# Questions and answers on a nanobody against a bacterial repressor

What is the target? It is a transcriptional repressor from a Porphyromonadaceae bacterium, and the sequence shown may be only one domain of it. The binder is a nanobody, with residues numbered sequentially along the chain.

Target sequence: MEDPVIIQKLEHREIKPTAMWILVLKTLLKQTYAISVNDLENILDRADRITLFRTLKTFEQHGLVHRIDDGTGVMKYALTREAYHSAPERFHIHFFCTQCEKTYCILNSAIPDFKLPVNFRMDDVSVVMKGICDNCNHQSRQKINASDKSAP

Starting binder sequence: QVQLQESGGGLVQAGGSLRLSCAASGGTSSIKAMAWFRQAPGKAREFAAGIITTNSMTDYEDSVKGRFTISRDNAKNTMYLQMNSLKPEDTAVYYCAAKDEPVNIFYIDADLEWYWGKGTQVTVSS

What does the site look like? It is mixed. Target residues V5, L28, L29, L79 and L107 offer nonpolar surface, Y104 adds an aromatic ring, K9, K30 and R81 are positive, and E2, E82 and D134 are negative. The starting nanobody meets it mainly with CDR2 and a long CDR3.

How firm is all this? Structures and binding outcomes alike are computed estimates, and only experiments could confirm them. Each round below is compared with the incumbent, the best design so far.

## 1. K to N at position 99, F to W at position 106

Both positions are in CDR3. In the starting design, K99 has no steady target contact, while F106 lies against L79, T80, R81, C105 and L107 of the target. Where does the double variant land relative to the incumbent?

Prediction: below it. The incumbent stays. The model does not settle on a placement for the variant, so there are no new contacts to read. W is bulkier than F and may fit poorly, but the two substitutions are not separated here.

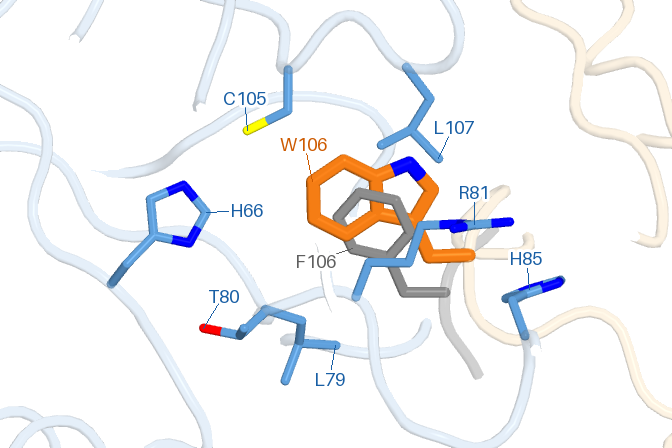
Close-up of F106W, with the old side chain gray, the new one orange and target residues including L79, R81 and L107 blue. Throughout, dashed lines are the polar contacts of just the one model drawn; the discussion ignores those that don't recur across predictions.

## 2. F to L at position 106

The same CDR3 position is substituted alone, replacing an aromatic ring with a smaller nonpolar side chain. I'm deciding whether to order this variant. Does it bind the target better or worse than the incumbent?

Prediction: neither, it's about the same. The incumbent stays. L106 still touches L79, T80, R81 and L107 but loses C105. Elsewhere, binder K65 gains a hydrogen bond to N108 and binder I105 loses L107. Keeping a nonpolar side chain here probably preserves much of the original contact.

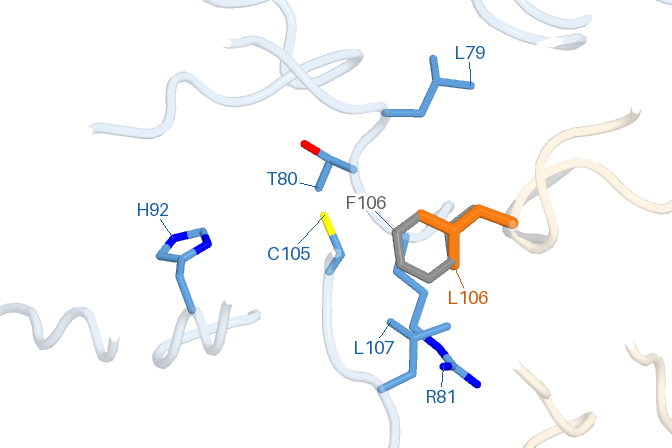
Close-up of F106L beside target residues L79, T80, R81, C105 and L107.

## 3. M to L at position 57

M57 sits in CDR2 and rests on target C105. Please excuse the basic question, but what does swapping it for L do to affinity for the target?

Prediction: it leaves affinity about where it was. The incumbent stays. L57 shifts to Y104, and binder I105 loses its contact with L107. Both side chains are nonpolar and similar in size, which probably explains the small effect.

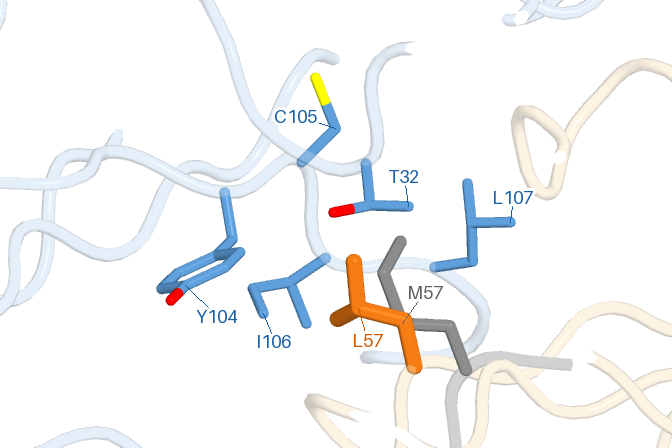
Close-up of M57L beside target residues T32, Y104, C105, I106 and L107.

## 4. F to G at position 106

Here F106 loses its whole side chain, and with it the broad contact with L79, T80, R81, C105 and L107. Does this substitution favour or disfavour binding to the target?

Prediction: it favours binding. The variant becomes the incumbent, so G106 is carried forward. G106 makes only slight contact with R81, E82 and L107. Binder D59 and K65 each gain a hydrogen bond to N108, and M57 now meets I106, while D109 loses its salt bridge with K9. Removing the bulk may let neighbouring residues settle closer, though the contacts do not prove it.

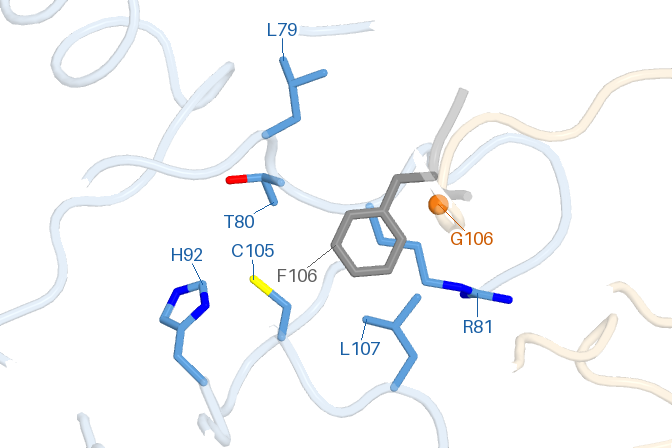
Close-up of F106G beside target residues L79, T80, R81, C105 and L107.

## 5. T to E at position 54

T54, in CDR2, makes only slight contact with target N135. In which direction does a longer, negatively charged side chain shift affinity?

Prediction: neither direction; affinity is likely unchanged. The incumbent stays. E54 gains a hydrogen bond to T32 and a salt bridge with target K102, whose charge is opposite. Why these added contacts bring no predicted gain is not clear from the model.

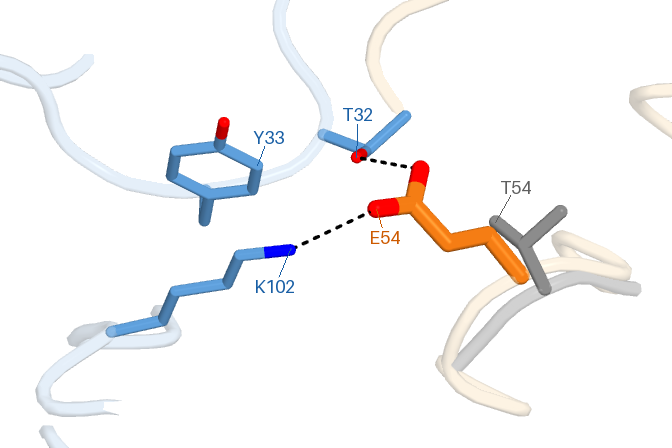
Close-up of T54E beside target residues T32, Y33 and K102.

## 6. Y to H at position 107, E to D at position 113

Both residues are in CDR3. Y107 touches K9, L29, L79 and E82, and its side chain hydrogen-bonds the backbone of T80. E113 lies near E2, a residue of like charge. Does the double variant retain, exceed or fall short of the incumbent's binding?

Prediction: it exceeds it. H107 and D113 are both carried forward. H107 keeps the bond to T80 and adds one to K9. The backbone of D113 hydrogen-bonds E2, and binder K99 forms a salt bridge with E2. These added polar contacts are a plausible reason, but neither substitution can be credited alone.

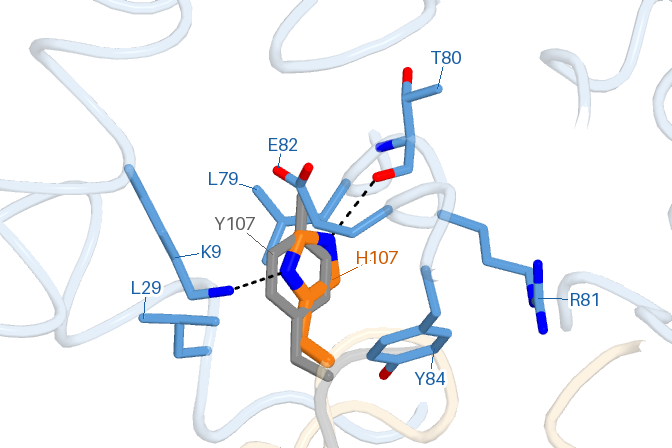
Close-up of Y107H beside target residues K9, L29, L79, T80 and E82.

## 7. N to G at position 55, N to I at position 104

N55, in CDR2, lies against Y104. N104, in CDR3, pairs backbone to backbone with L29, touches L29 and L79, and uses its side chain to hydrogen-bond the backbone of Q31. Where does the variant land relative to the incumbent?

Prediction: far below it. The incumbent stays. The model offers no dependable placement. I cannot replace the side-chain hydrogen bond of N104, which may contribute, but the loss of N55 is mixed in.

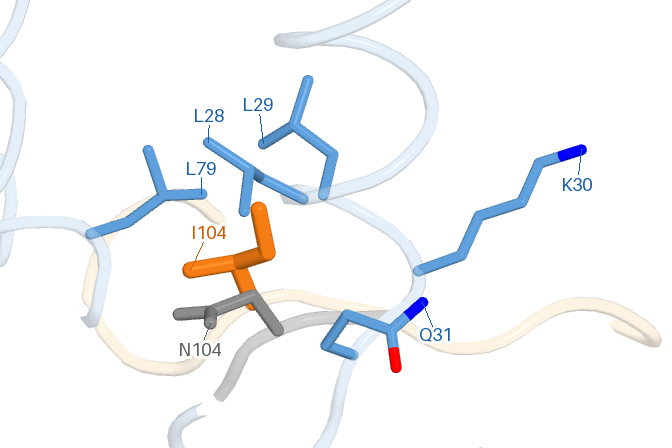
Close-up of N104I, laid onto the earlier design's pose, beside target residues L28, L29, K30, Q31 and L79.

## 8. V to D at position 103

V103, in CDR3, grazes L29, Q31 and T32. Suppose I'm considering ordering the D variant: would it bind better or worse than the incumbent?

Prediction: much worse; binding drops sharply. The incumbent stays. No reliable placement emerges, so contacts cannot explain the result. Putting a charge where a small nonpolar side chain sat is a likely problem.

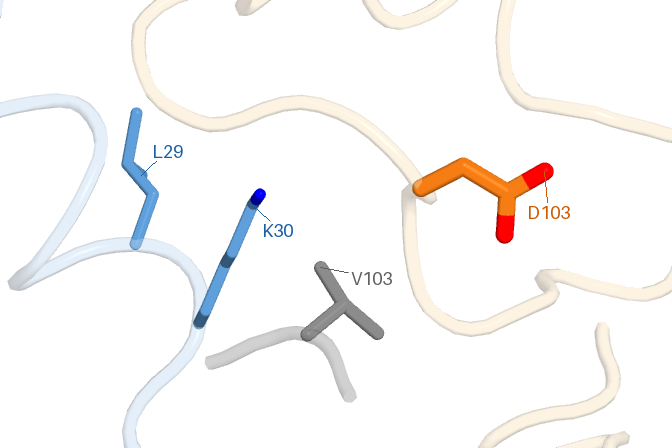
Close-up of V103D, laid onto the earlier design's pose, beside target residues L29 and K30.

## 9. D to H at position 109

D109, in CDR3, lies lightly against V5 and K9 in the incumbent. What does H do to affinity for the target?

Prediction: it reduces it greatly. The incumbent stays. Again the variant's position is unresolved. H gives up the negative charge that suits nearby K9, which may account for part of the loss.

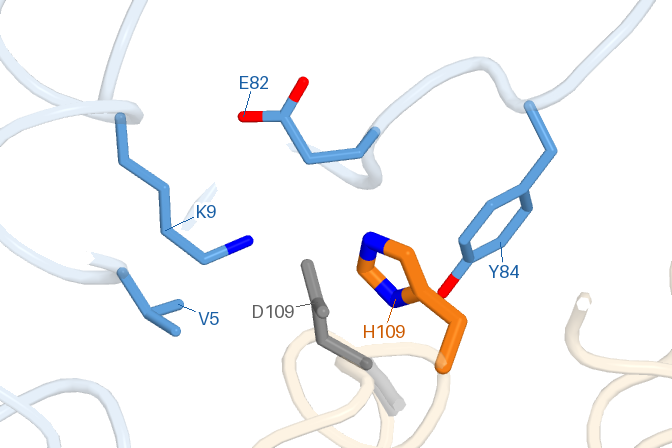
Close-up of D109H, laid onto the earlier design's pose, beside target residues V5, K9, E82 and Y84.

## 10. T to E at position 54, M to L at position 57

These two CDR2 substitutions now appear together. T54 grazes N135, and M57 touches Y104 and I106. Does the pair favour or disfavour binding?

Prediction: it favours binding. E54 and L57 are both carried forward. E54 hydrogen-bonds T32, and L57 keeps Y104 but not I106. Each substitution alone was roughly neutral in an earlier incumbent, so the gain belongs to the pair in this background. The contacts do not show why.

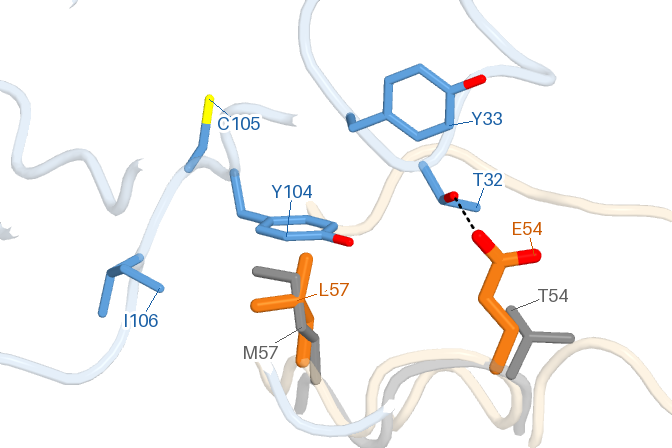
Close-up of T54E and M57L beside target residues T32, Y33, Y104, C105 and I106.

## 11. A to N at position 33, V to I at position 103

A33, in CDR1, has no steady target contact; V103 grazes L29, Q31 and T32. Which way does affinity move?

Prediction: strongly downward. The incumbent stays. The model finds no trustworthy pose. Both new side chains are larger, so crowding is possible, but the round cannot say which one matters.

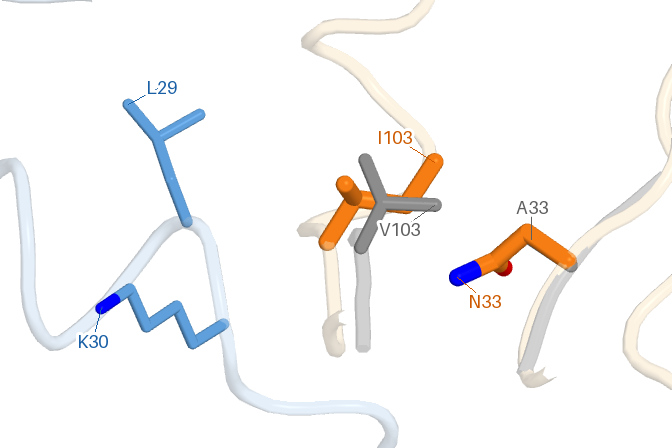
Close-up of V103I and A33N, laid onto the earlier design's pose, beside target residues L29 and K30.

## 12. D to E at position 59

D59, in CDR2, forms a salt bridge with R81 and also touches L107. E keeps the charge and lengthens the side chain. Does the variant retain, exceed or fall short of the incumbent's binding?

Prediction: it falls far short. The incumbent stays. Yet E59 shows the same contacts, salt bridge included, so they do not explain the drop. The extra length may be poorly tolerated.

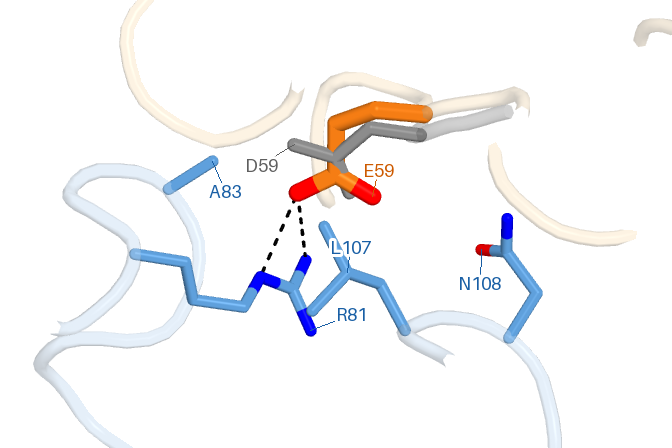
Close-up of D59E beside target residues R81, A83, L107 and N108.

## 13. G to Q at position 106, H to F at position 107

In CDR3, G106 pairs backbone to backbone with E82. H107 hydrogen-bonds K9 and the backbone of T80, and touches K9, L29, L79 and E82. Where does the double variant land?

Prediction: far below the incumbent, which stays. Q106 rests on L107 without the E82 pairing. F107 keeps L29 and L79 but makes neither hydrogen bond, as its side chain is nonpolar. Those losses plausibly matter, though the two substitutions cannot be told apart.

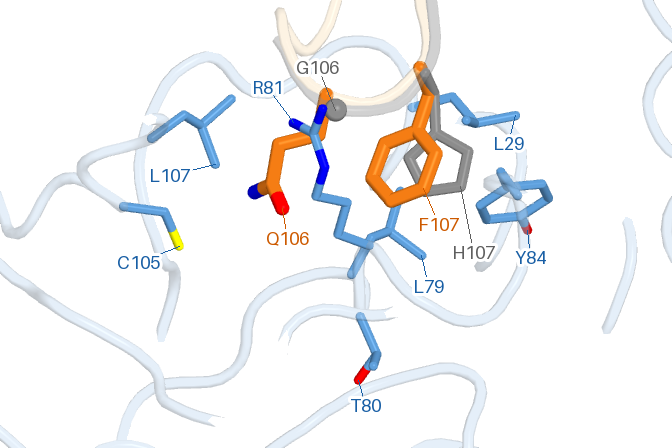
Close-up of G106Q and H107F beside target residues L29, L79, T80, R81 and L107.

## 14. L to R at position 57

L57, in CDR2, lies against Y104. If I order the R variant, should I expect better or worse binding?

Prediction: far worse. The incumbent stays. No dependable placement is found. R brings length and positive charge to a spot where nonpolar M and L both served, a likely mismatch.

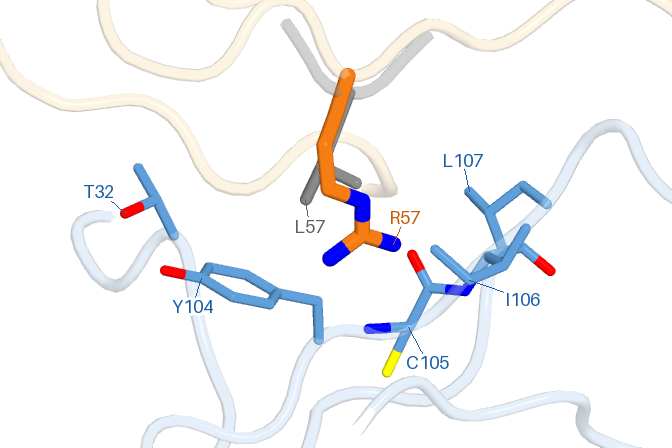
Close-up of L57R, laid onto the earlier design's pose, beside target residues T32, Y104, C105, I106 and L107.

## 15. P to L at position 102, H to Y at position 107

P102, in CDR3, rests on K30. H107 holds the contacts described in round 13. What does this pair do to affinity?

Prediction: it reduces it. The incumbent stays. L102 still rests on K30. Y107 keeps the bond to the T80 backbone but not the one to K9, and binder L112 and D113 lose contacts with V5 and E2. The lost polar contact may contribute, but the substitutions are not separated.

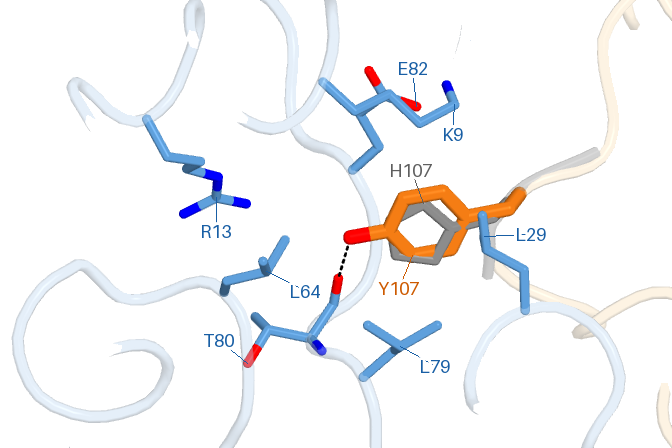
Close-up of H107Y beside target residues K9, L29, L79, T80 and E82.

## Which design finishes best?

The round 10 design does, carrying T54E, M57L, F106G, Y107H and E113D. It is predicted to bind far better than the start.

Final binder sequence: QVQLQESGGGLVQAGGSLRLSCAASGGTSSIKAMAWFRQAPGKAREFAAGIITENSLTDYEDSVKGRFTISRDNAKNTMYLQMNSLKPEDTAVYYCAAKDEPVNIGHIDADLDWYWGKGTQVTVSS

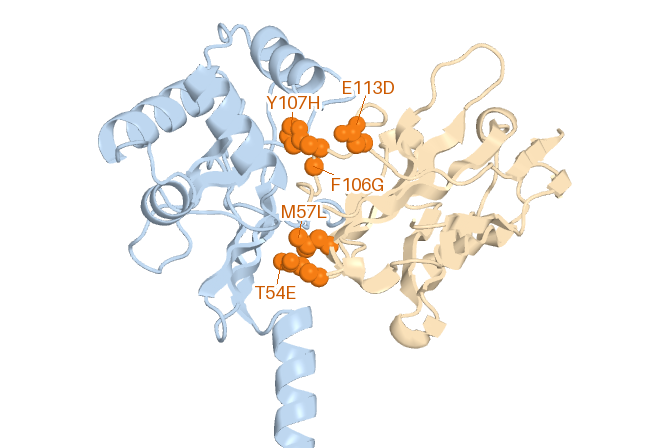
The whole final complex, with the target pale blue, the binder pale orange and the side chains that differ from the start as orange spheres.

## What does this target want from a binder?

In CDR2, the predictions favour D at 59, facing R81; even E is predicted to cost a great deal. Position 57 wants a nonpolar side chain near Y104: M and L both serve, and R does not. E at 54 can reach T32, but its predicted benefit appears only alongside L57.

In CDR3, position 106 favours G. F and L are tolerated but rank lower, and the rounds with W or Q fared worse, each with a second substitution. Position 107 favours H, which can bond both K9 and the T80 backbone; Y and F did less well, though H was never tested alone. D at 109 suits K9, and H there is predicted to be costly.

V at 103 is best left alone: D is strongly disfavoured, and I did badly alongside a change at 33. N at 104 is also worth keeping for its bonds to L29 and Q31, although its only test was shared with position 55. Broadly, the predictions favour negative charge facing K9 and R81, modest nonpolar contact at Y104, and little bulk at 106.